# Side-chain choices in a nanobody against a sigma-70 region 4 protein

A helical glutamate on the target meets a tyrosine, a histidine and an arginine of the starting binder all at once. The target is an RNA polymerase sigma-70 region 4 domain-containing protein from Bacillota, and the binder is a 122-residue nanobody. All structures and binding effects here are computed rather than measured.

Target sequence: MKTFSMIREDLKNIRYYYSRQKEMTNSARIVGESTILKTIEAYNAAICQASPKLYELYVCMYVENKTQEAAAEEFGYAREHITRLNKQLLRFLQNHLTA

Starting binder: EVQLVESGGGLVQPGGSLTLSCAASGFTSPIILMAWYRQAPGKKRELVAGIFSGGRTYYADSVKGRFTISRDNAKNSVYLQMNSLRAEDTAVYYCAAHAFGDERPPLFRRYWGQGTLVTVSS

Co-folded model of the target and the binder:
């Protein structure tokens, strides 16, 4: 079972990959790591089982690369609420990802 | 070729009702989530309601009990029934569809309709 620290690291790498996806040339894709691609597949499968709110948070922050402040504005919530939702997302992922 | 077409917007008095419709076409991958967003003048677009392909639903706190999202699999359409409308519900309402793209690994894509205006005014 992954710890929250491990999940945060995975999410950071996923976010980085999506941010580079739009800027990558064909040659940059050759450098891609098969480990990150497998991680993305696992997280996508897990998040499709999540509540719509957690799904949208994942997409907003890690696919679309928005900050917690920007996500708070988009959802119409206080920053504290987004922090709580992100913790719920981490717990959800911990319970739906396999080692 | 992917299209989301909204309809059903208009002018309505406070306390009134409207039904918004969104027809999806051209998708080659299953649609995971269909959702309604709204954007009032000078404000950011916000999530209003969503429905997963399996029927699970979500509602923003501001619309719970007043709005109902549903889907018709035969028509590949989603609906938003809006009751007890208030002035603060005035916005352009957008249909969104969340699906995987054709790339490898499959990446989430969100597709938007053009929007339909709902005005709640006496």
């Amino acid at each position: 079972m992954k710890t929250f620290s491990m999940i945060r690291e995975d999410l950071k790498n996923i976010r980085y990959y999506y941010s580079r996806q739009k800027e990558m040339t064909n040659s940059a894709r050759i450098v891609g790591e098969s480990t990150i691609l497998k991680t993305i597949e696992a997280y996508n499968a897990a998040i499709c089982q999540a509540s719509p709110k957690l799904y949208e948070l994942y997409v907003c922050m890690y696919v679309e690369n928005k900050t917690q402040e920007a996500a708070a504005e988009e959802f119409g919530y206080a920053r504290e609420h987004i922090t709580r939702l992100n913790k719920q997302l981490l717990r959800f992922l911990q319970n739906h990802l396999t080692a | 070729e992917v299209q989301l077409v909204e309809s059903g917007g208009g002018l309505v008095q406070p306390g009134g009702s409207l039904t918004l419709s969104c027809a999806a076409s051209g998708f080659t991958s299953p649609i995971i989530l269909m959702a309604w967003y709204r954007q009032a003048p000078g404000k950011k677009r916000e999530l209003v309601a969503g429905i997963f392909s399996g029927g699970r639903t979500y509602y923003a706190d501001s619309v719970k009990g007043r709005f109902t999202i549903s889907r018709d699999n035969a028509k590949n359409s989603v609906y938003l029934q809006m009751n007890s409308l208030r002035a603060e519900d005035t916005a352009v309402y957008y249909c969104a569809a969340h699906a995987f793209g054709d790339e490898r690994p499959p990446l989430f894509r969100r597709y938007w309709g053009q929007g339909t205006l709902v005005t709640v005014s006496s």

Numbering is sequential along each chain and follows no antibody scheme. Each variant is built on and compared with the template, the best design so far.

## H98Y

Introduced into the binder, H98Y gives a predicted affinity that is compromised. In CDR3, H98 rests against target Y55 and hydrogen-bonds to that glutamate, E56. The tyrosine variant cannot be placed reliably on the target, perhaps because the larger ring does not fit. The starting design remains the template.

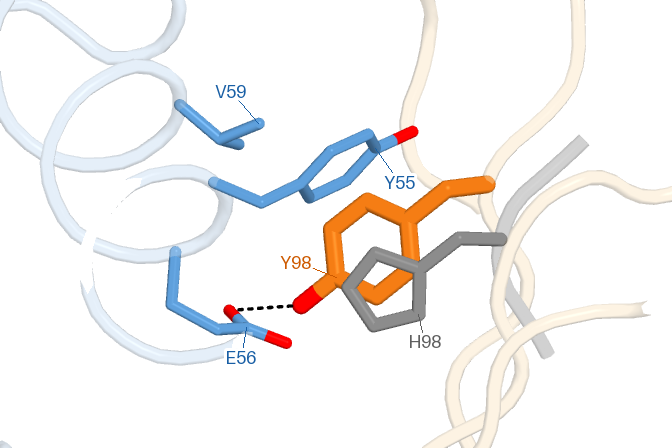
H98Y beside target Y55, E56 and V59, with the old side chain in gray, the new one in orange and target residues in blue. Each close-up shows one of several predicted models, with close polar atoms joined by dashes; the text goes by what most predictions agree on, which may be fewer bonds.

## R110H

What R110H does, basically, is reduce predicted binding. R110 in CDR3 forms salt bridges with target E56, E64 and E74, despite lying near target K66. Histidine, shorter and mostly neutral, probably cannot serve this acidic cluster. The variant has no dependable pose and is dropped.

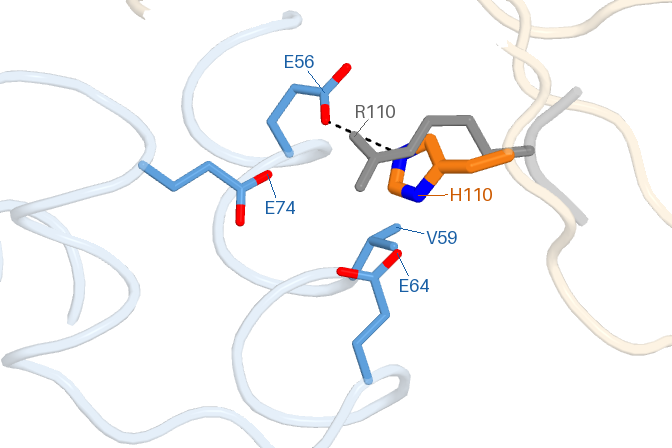
R110H with target E56, V59, E64 and E74.

## F100R+P106K

With F100R+P106K applied, binding is predicted to be greatly enhanced. In CDR3, F100 lies against target N44, whereas R100 forms a salt bridge with target E41. The backbone of binder P106 hydrogen-bonds to target N44, while K106 finds no lasting partner. The new charge pair is a plausible cause, but neither mutation is tested alone. Both enter the template.

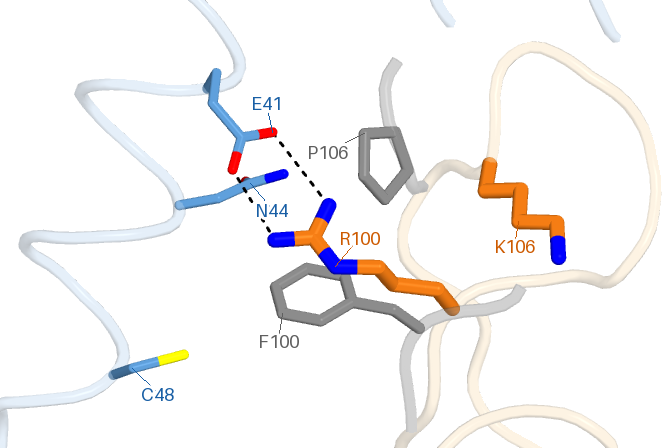
F100R+P106K with target E41, N44 and C48.

## H98W+P105W

Let's talk about H98W+P105W. It is predicted to hurt binding badly. In the template's CDR3, H98 fits against target Y55, E56 and V59 and keeps its hydrogen bond, while P105 touches target Y17 and L37. Either tryptophan may be too bulky, but the variant's placement is too uncertain to tell. Neither is kept.

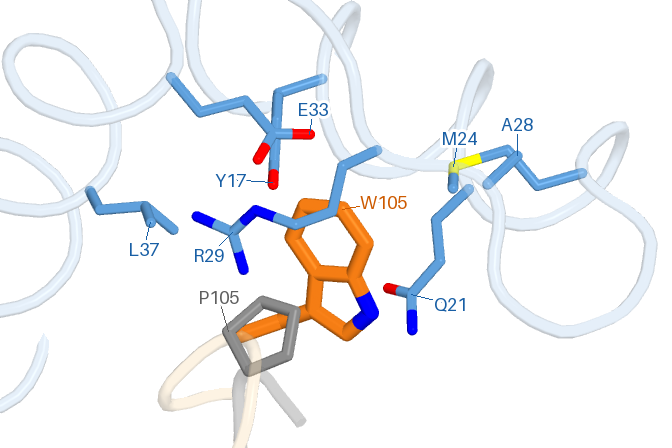
P105W with nearby target residues, including Y17, Q21 and L37.

## H98Y with R100 and K106 present

Due to H98Y, the modelled interaction is severely undermined. No reliable pose emerges to replace the histidine's contacts with target Y55, E56 and V59. The two CDR3 mutations already adopted do not make tyrosine acceptable, and the template stands.

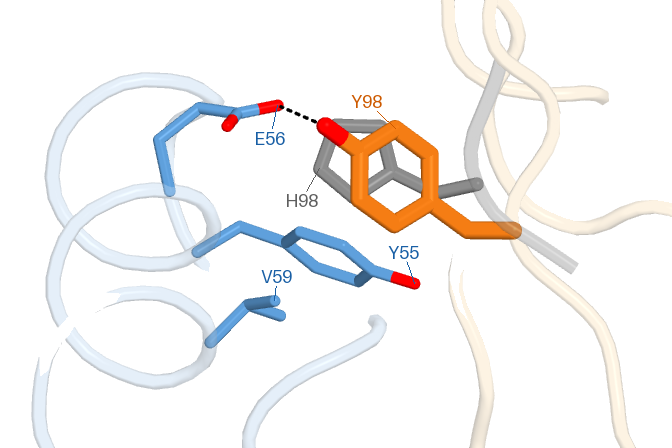
H98Y with target Y55, E56 and V59.

## H98K

If we introduce H98K, what we see is much looser predicted binding. Lysine could in principle pair with target E56, yet the variant has no trustworthy placement and is set aside. Positive charge apparently cannot replace a compact ring that both packs and hydrogen-bonds.

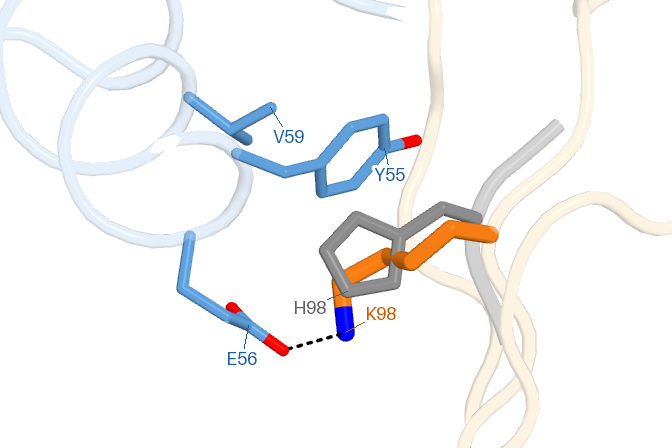
H98K with target Y55, E56 and V59.

## R56I+R110E

Introduced together, R56I+R110E give a computed affinity that is heavily compromised. R56 in CDR2 hydrogen-bonds to the backbone of target C48 and A50, which an isoleucine side chain cannot do. Binder E110 would put negative charge among three target glutamates. Either change could explain the loss, the new pose is unresolved, and the pair is discarded.

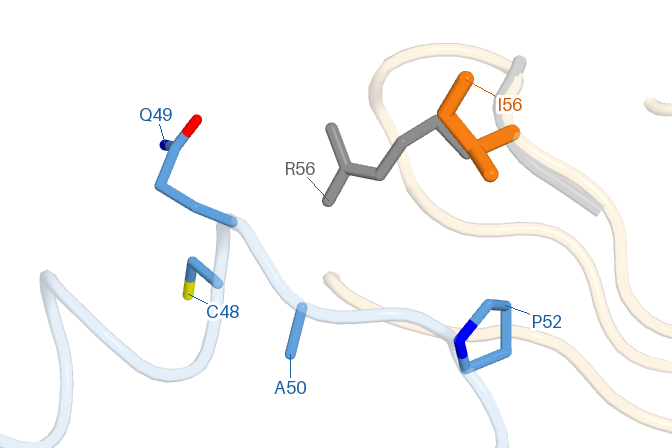
R56I, with the variant laid onto the template's pose, near target C48, Q49, A50 and P52.

## L33Y

What L33Y does is reduce expected binding. L33 in CDR1 sits against target P52 and Y55. Tyrosine keeps both contacts and adds packing and a hydrogen bond to target E56, but binder H98 loses its own bond to that glutamate, and binder F52 leaves target A50. The new bond seems to cost more than it brings, so leucine stays.

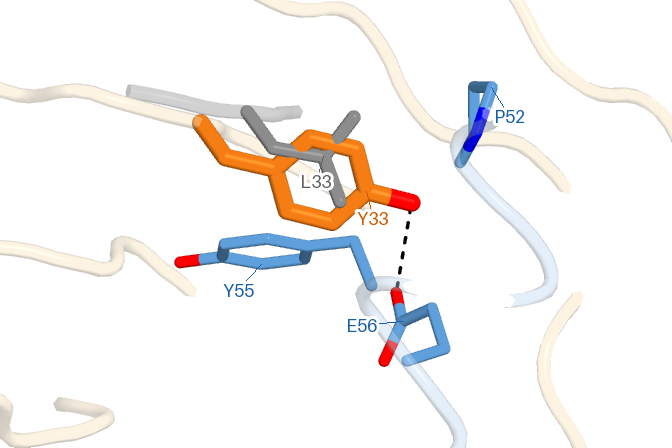
L33Y with target P52, Y55 and E56.

## I32L

With I32L applied, modelled binding is sharply reduced. I32 in CDR1 leans on target Y55, whereas leucine meets target C48, which binder F52 now also touches. Because the two side chains are isomers, the result suggests that branching matters here, perhaps for the fit against the tyrosine ring. Isoleucine is retained.

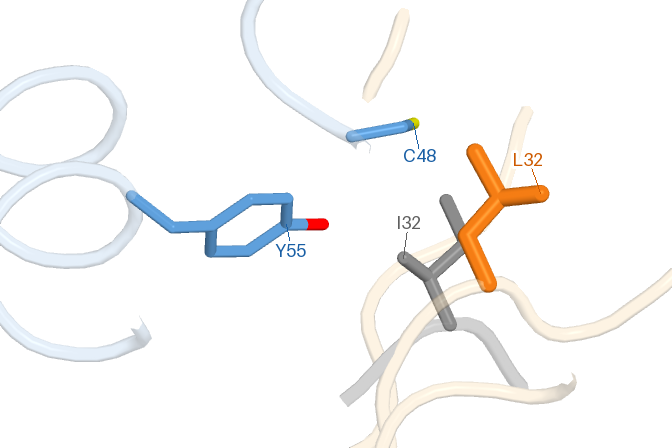
I32L with target C48 and Y55.

## R56L

Consider R56L. It is predicted to hurt binding greatly. Binder R56 lies along target Q49 and hydrogen-bonds to the backbone on either side, while leucine only touches target P52. Exposed backbone carbonyls probably need a donor that a hydrocarbon cannot supply. The template keeps arginine.

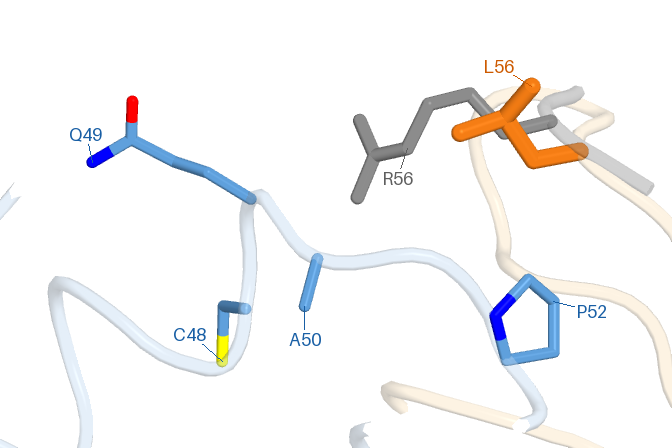
R56L with target C48, Q49, A50 and P52.

## L33I+H98Y

Due to L33I+H98Y, the computed interaction is strongly undermined. Both original binder residues contact target Y55, and the variant gives no credible pose for comparison. H98Y alone already causes a large loss on this template, so little can be concluded about L33I. Neither goes forward.

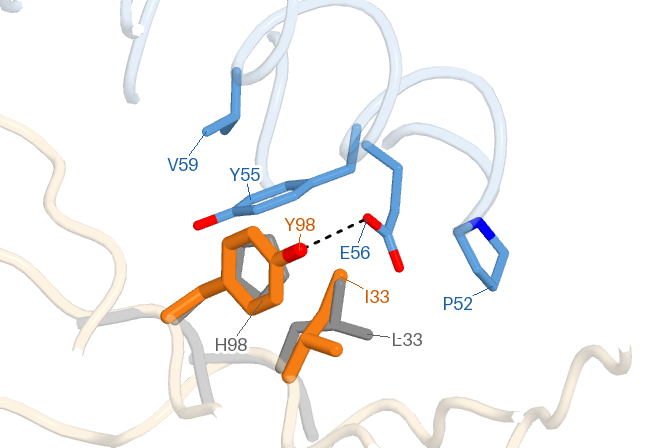
L33I+H98Y with target P52, Y55, E56 and V59.

## Y58D

If we introduce Y58D, we see much tighter predicted binding. Binder Y58, in CDR2, rests on target P52 and K53 and hydrogen-bonds to target Y77. Aspartate keeps the packing but bonds to the backbone of target K53 instead. Binder L47 also gains contact with target K53, and binder F52 with target C48. A small carboxylate plausibly suits the start of this helix, where backbone NH groups are exposed. Y58D joins the template.

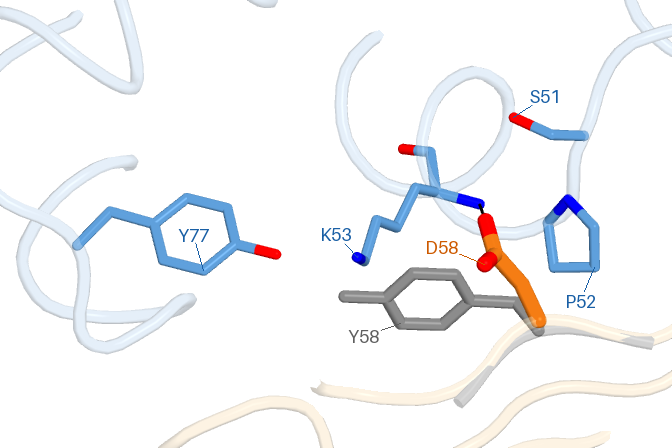
Y58D with target S51, P52, K53 and Y77.

## Y59W+R100E

What Y59W+R100E does is reduce computed binding. At CDR2 position 59, either ring only grazes target K53. Binder E100 gives up the salt bridge to target E41 and merely brushes target N44, while binder D58 loses its bond to the target backbone. Charge reversal is the likelier cause, though it is not isolated. The template is unchanged.

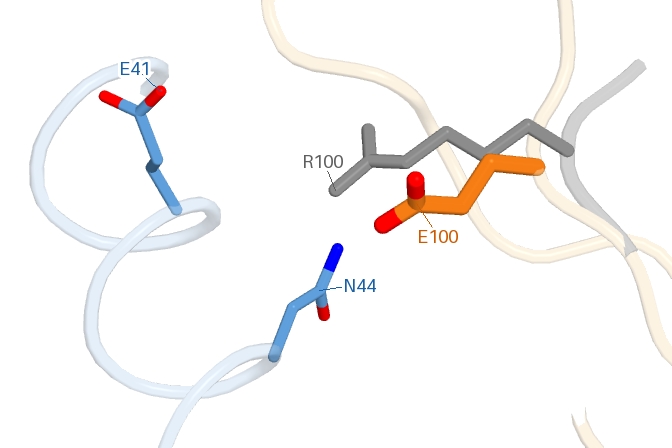
R100E with target E41 and N44.

## I32W+G50D

With I32W+G50D applied, binding is expected to be greatly reduced. Binder I32 contacts target Y55, and G50 in CDR2 just reaches target P52. Both replacements add bulk and one adds charge, so crowding is possible, but there is no reliable pose to confirm it. Both are dropped.

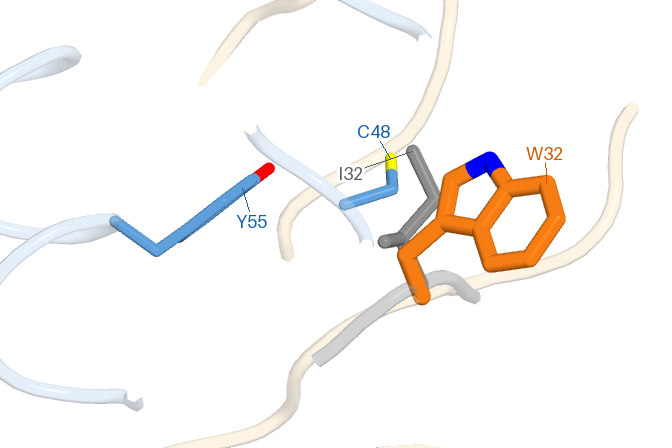
I32W with target C48 and Y55.

## F108L

Let's turn to F108L. It is predicted to help binding. In the template's CDR3, F108 lies against target N44 and Y55. Leucine keeps only the first contact, but its backbone hydrogen-bonds to target Y18, and binder L33 gains contact with target E56. The smaller side chain may let the loop settle more favorably. This variant becomes the template.

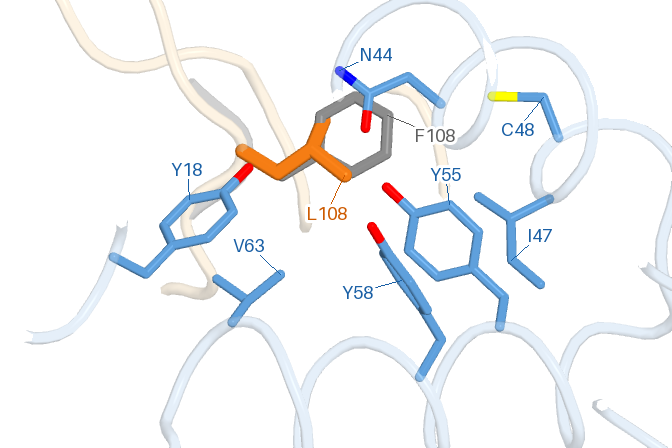
F108L among target residues including Y18, N44 and Y55.

## I51V+D58L

Due to I51V+D58L, the modelled interaction is badly undermined. In CDR2, valine loses the faint contact of I51 with target P52, while L58 touches target P52 and K53 as aspartate does. Binder R56 and L108 gain contacts, but binder Y37 loses packing with target E56, and binder F52 with target C48 and A50. The helix start may prefer a polar partner, although I51V could contribute. Neither is adopted.

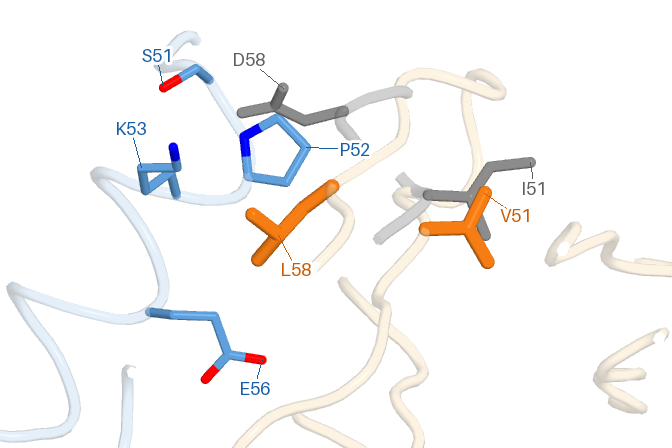
I51V+D58L with target S51, P52, K53 and E56.

## R100H+L107F

If we introduce R100H+L107F, we see looser predicted binding. L107 in CDR3 nestles among target Y17, Y18, Q21 and I40, and phenylalanine adds target L37. Binder H100, however, loses the salt bridge to target E41 and scarcely reaches target N44. The lost charge pair may outweigh any added packing, and the template stands.

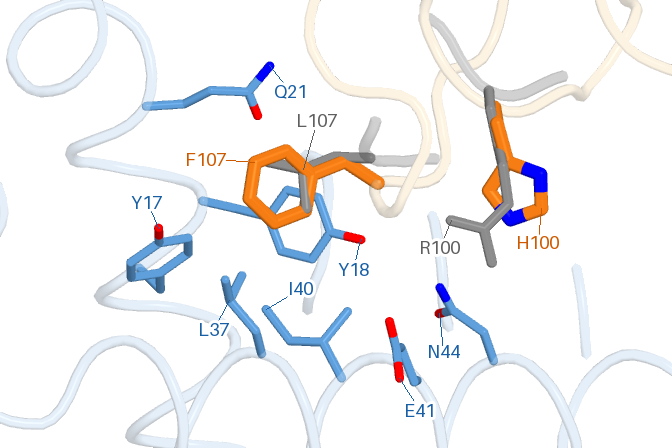
R100H+L107F with target Y17, Y18, Q21, L37, I40, E41 and N44.

## L108Y

Introduced into the binder, L108Y gives a predicted affinity that is severely compromised. Tyrosine still touches target N44, but the backbone bond to target Y18 disappears, and binder L107 loses target Q21. As with phenylalanine, an aromatic ring seems to seat this loop less well. Leucine stays.

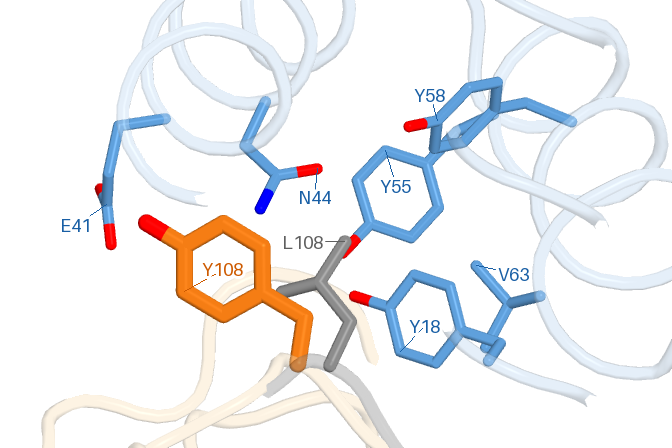
L108Y among target residues including Y18, N44 and Y55.

## What this target wants

The best design carries Y58D+F100R+P106K+F108L. It is predicted to bind far better than the start, and its interface is modelled with confidence.

Final binder: EVQLVESGGGLVQPGGSLTLSCAASGFTSPIILMAWYRQAPGKKRELVAGIFSGGRTDYADSVKGRFTISRDNAKNSVYLQMNSLRAEDTAVYYCAAHARGDERPKLLRRYWGQGTLVTVSS

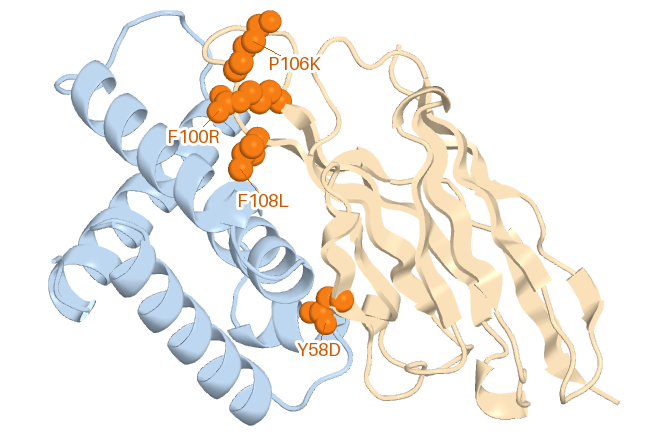
The final complex, with the target in pale blue, the binder in pale orange and side chains that differ from the start as orange spheres.

The predictions favor a binder organized around target E56. Binder H98 and framework Y37 hydrogen-bond to it, and binder R110 pairs with it and with target E64 and E74. Beside this polar center, target P52 and Y55 take closely fitted hydrophobic side chains, supplied by binder I32, L33 and F52. Framework K44, R45 and L47 extend the interface along target residues 73 to 77, although no variant tests them.

In CDR2, the predictions favor a long hydrogen-bond donor at 56 and a small acidic residue at 58, even though the aspartate's bond to the target backbone does not persist in the final model. In CDR3, they favor hydrophobic packing at 107, leucine at 108 and, on the evidence of paired mutations only, arginine at 100 facing target E41.

They disfavor replacing binder H98 with a larger ring or lysine, removing the positive charge at binder position 110, and placing an aliphatic residue at 56, tyrosine at 33 or an aromatic ring at 108. Even a conservative exchange deserves caution, since leucine in place of binder I32 brings a large predicted loss.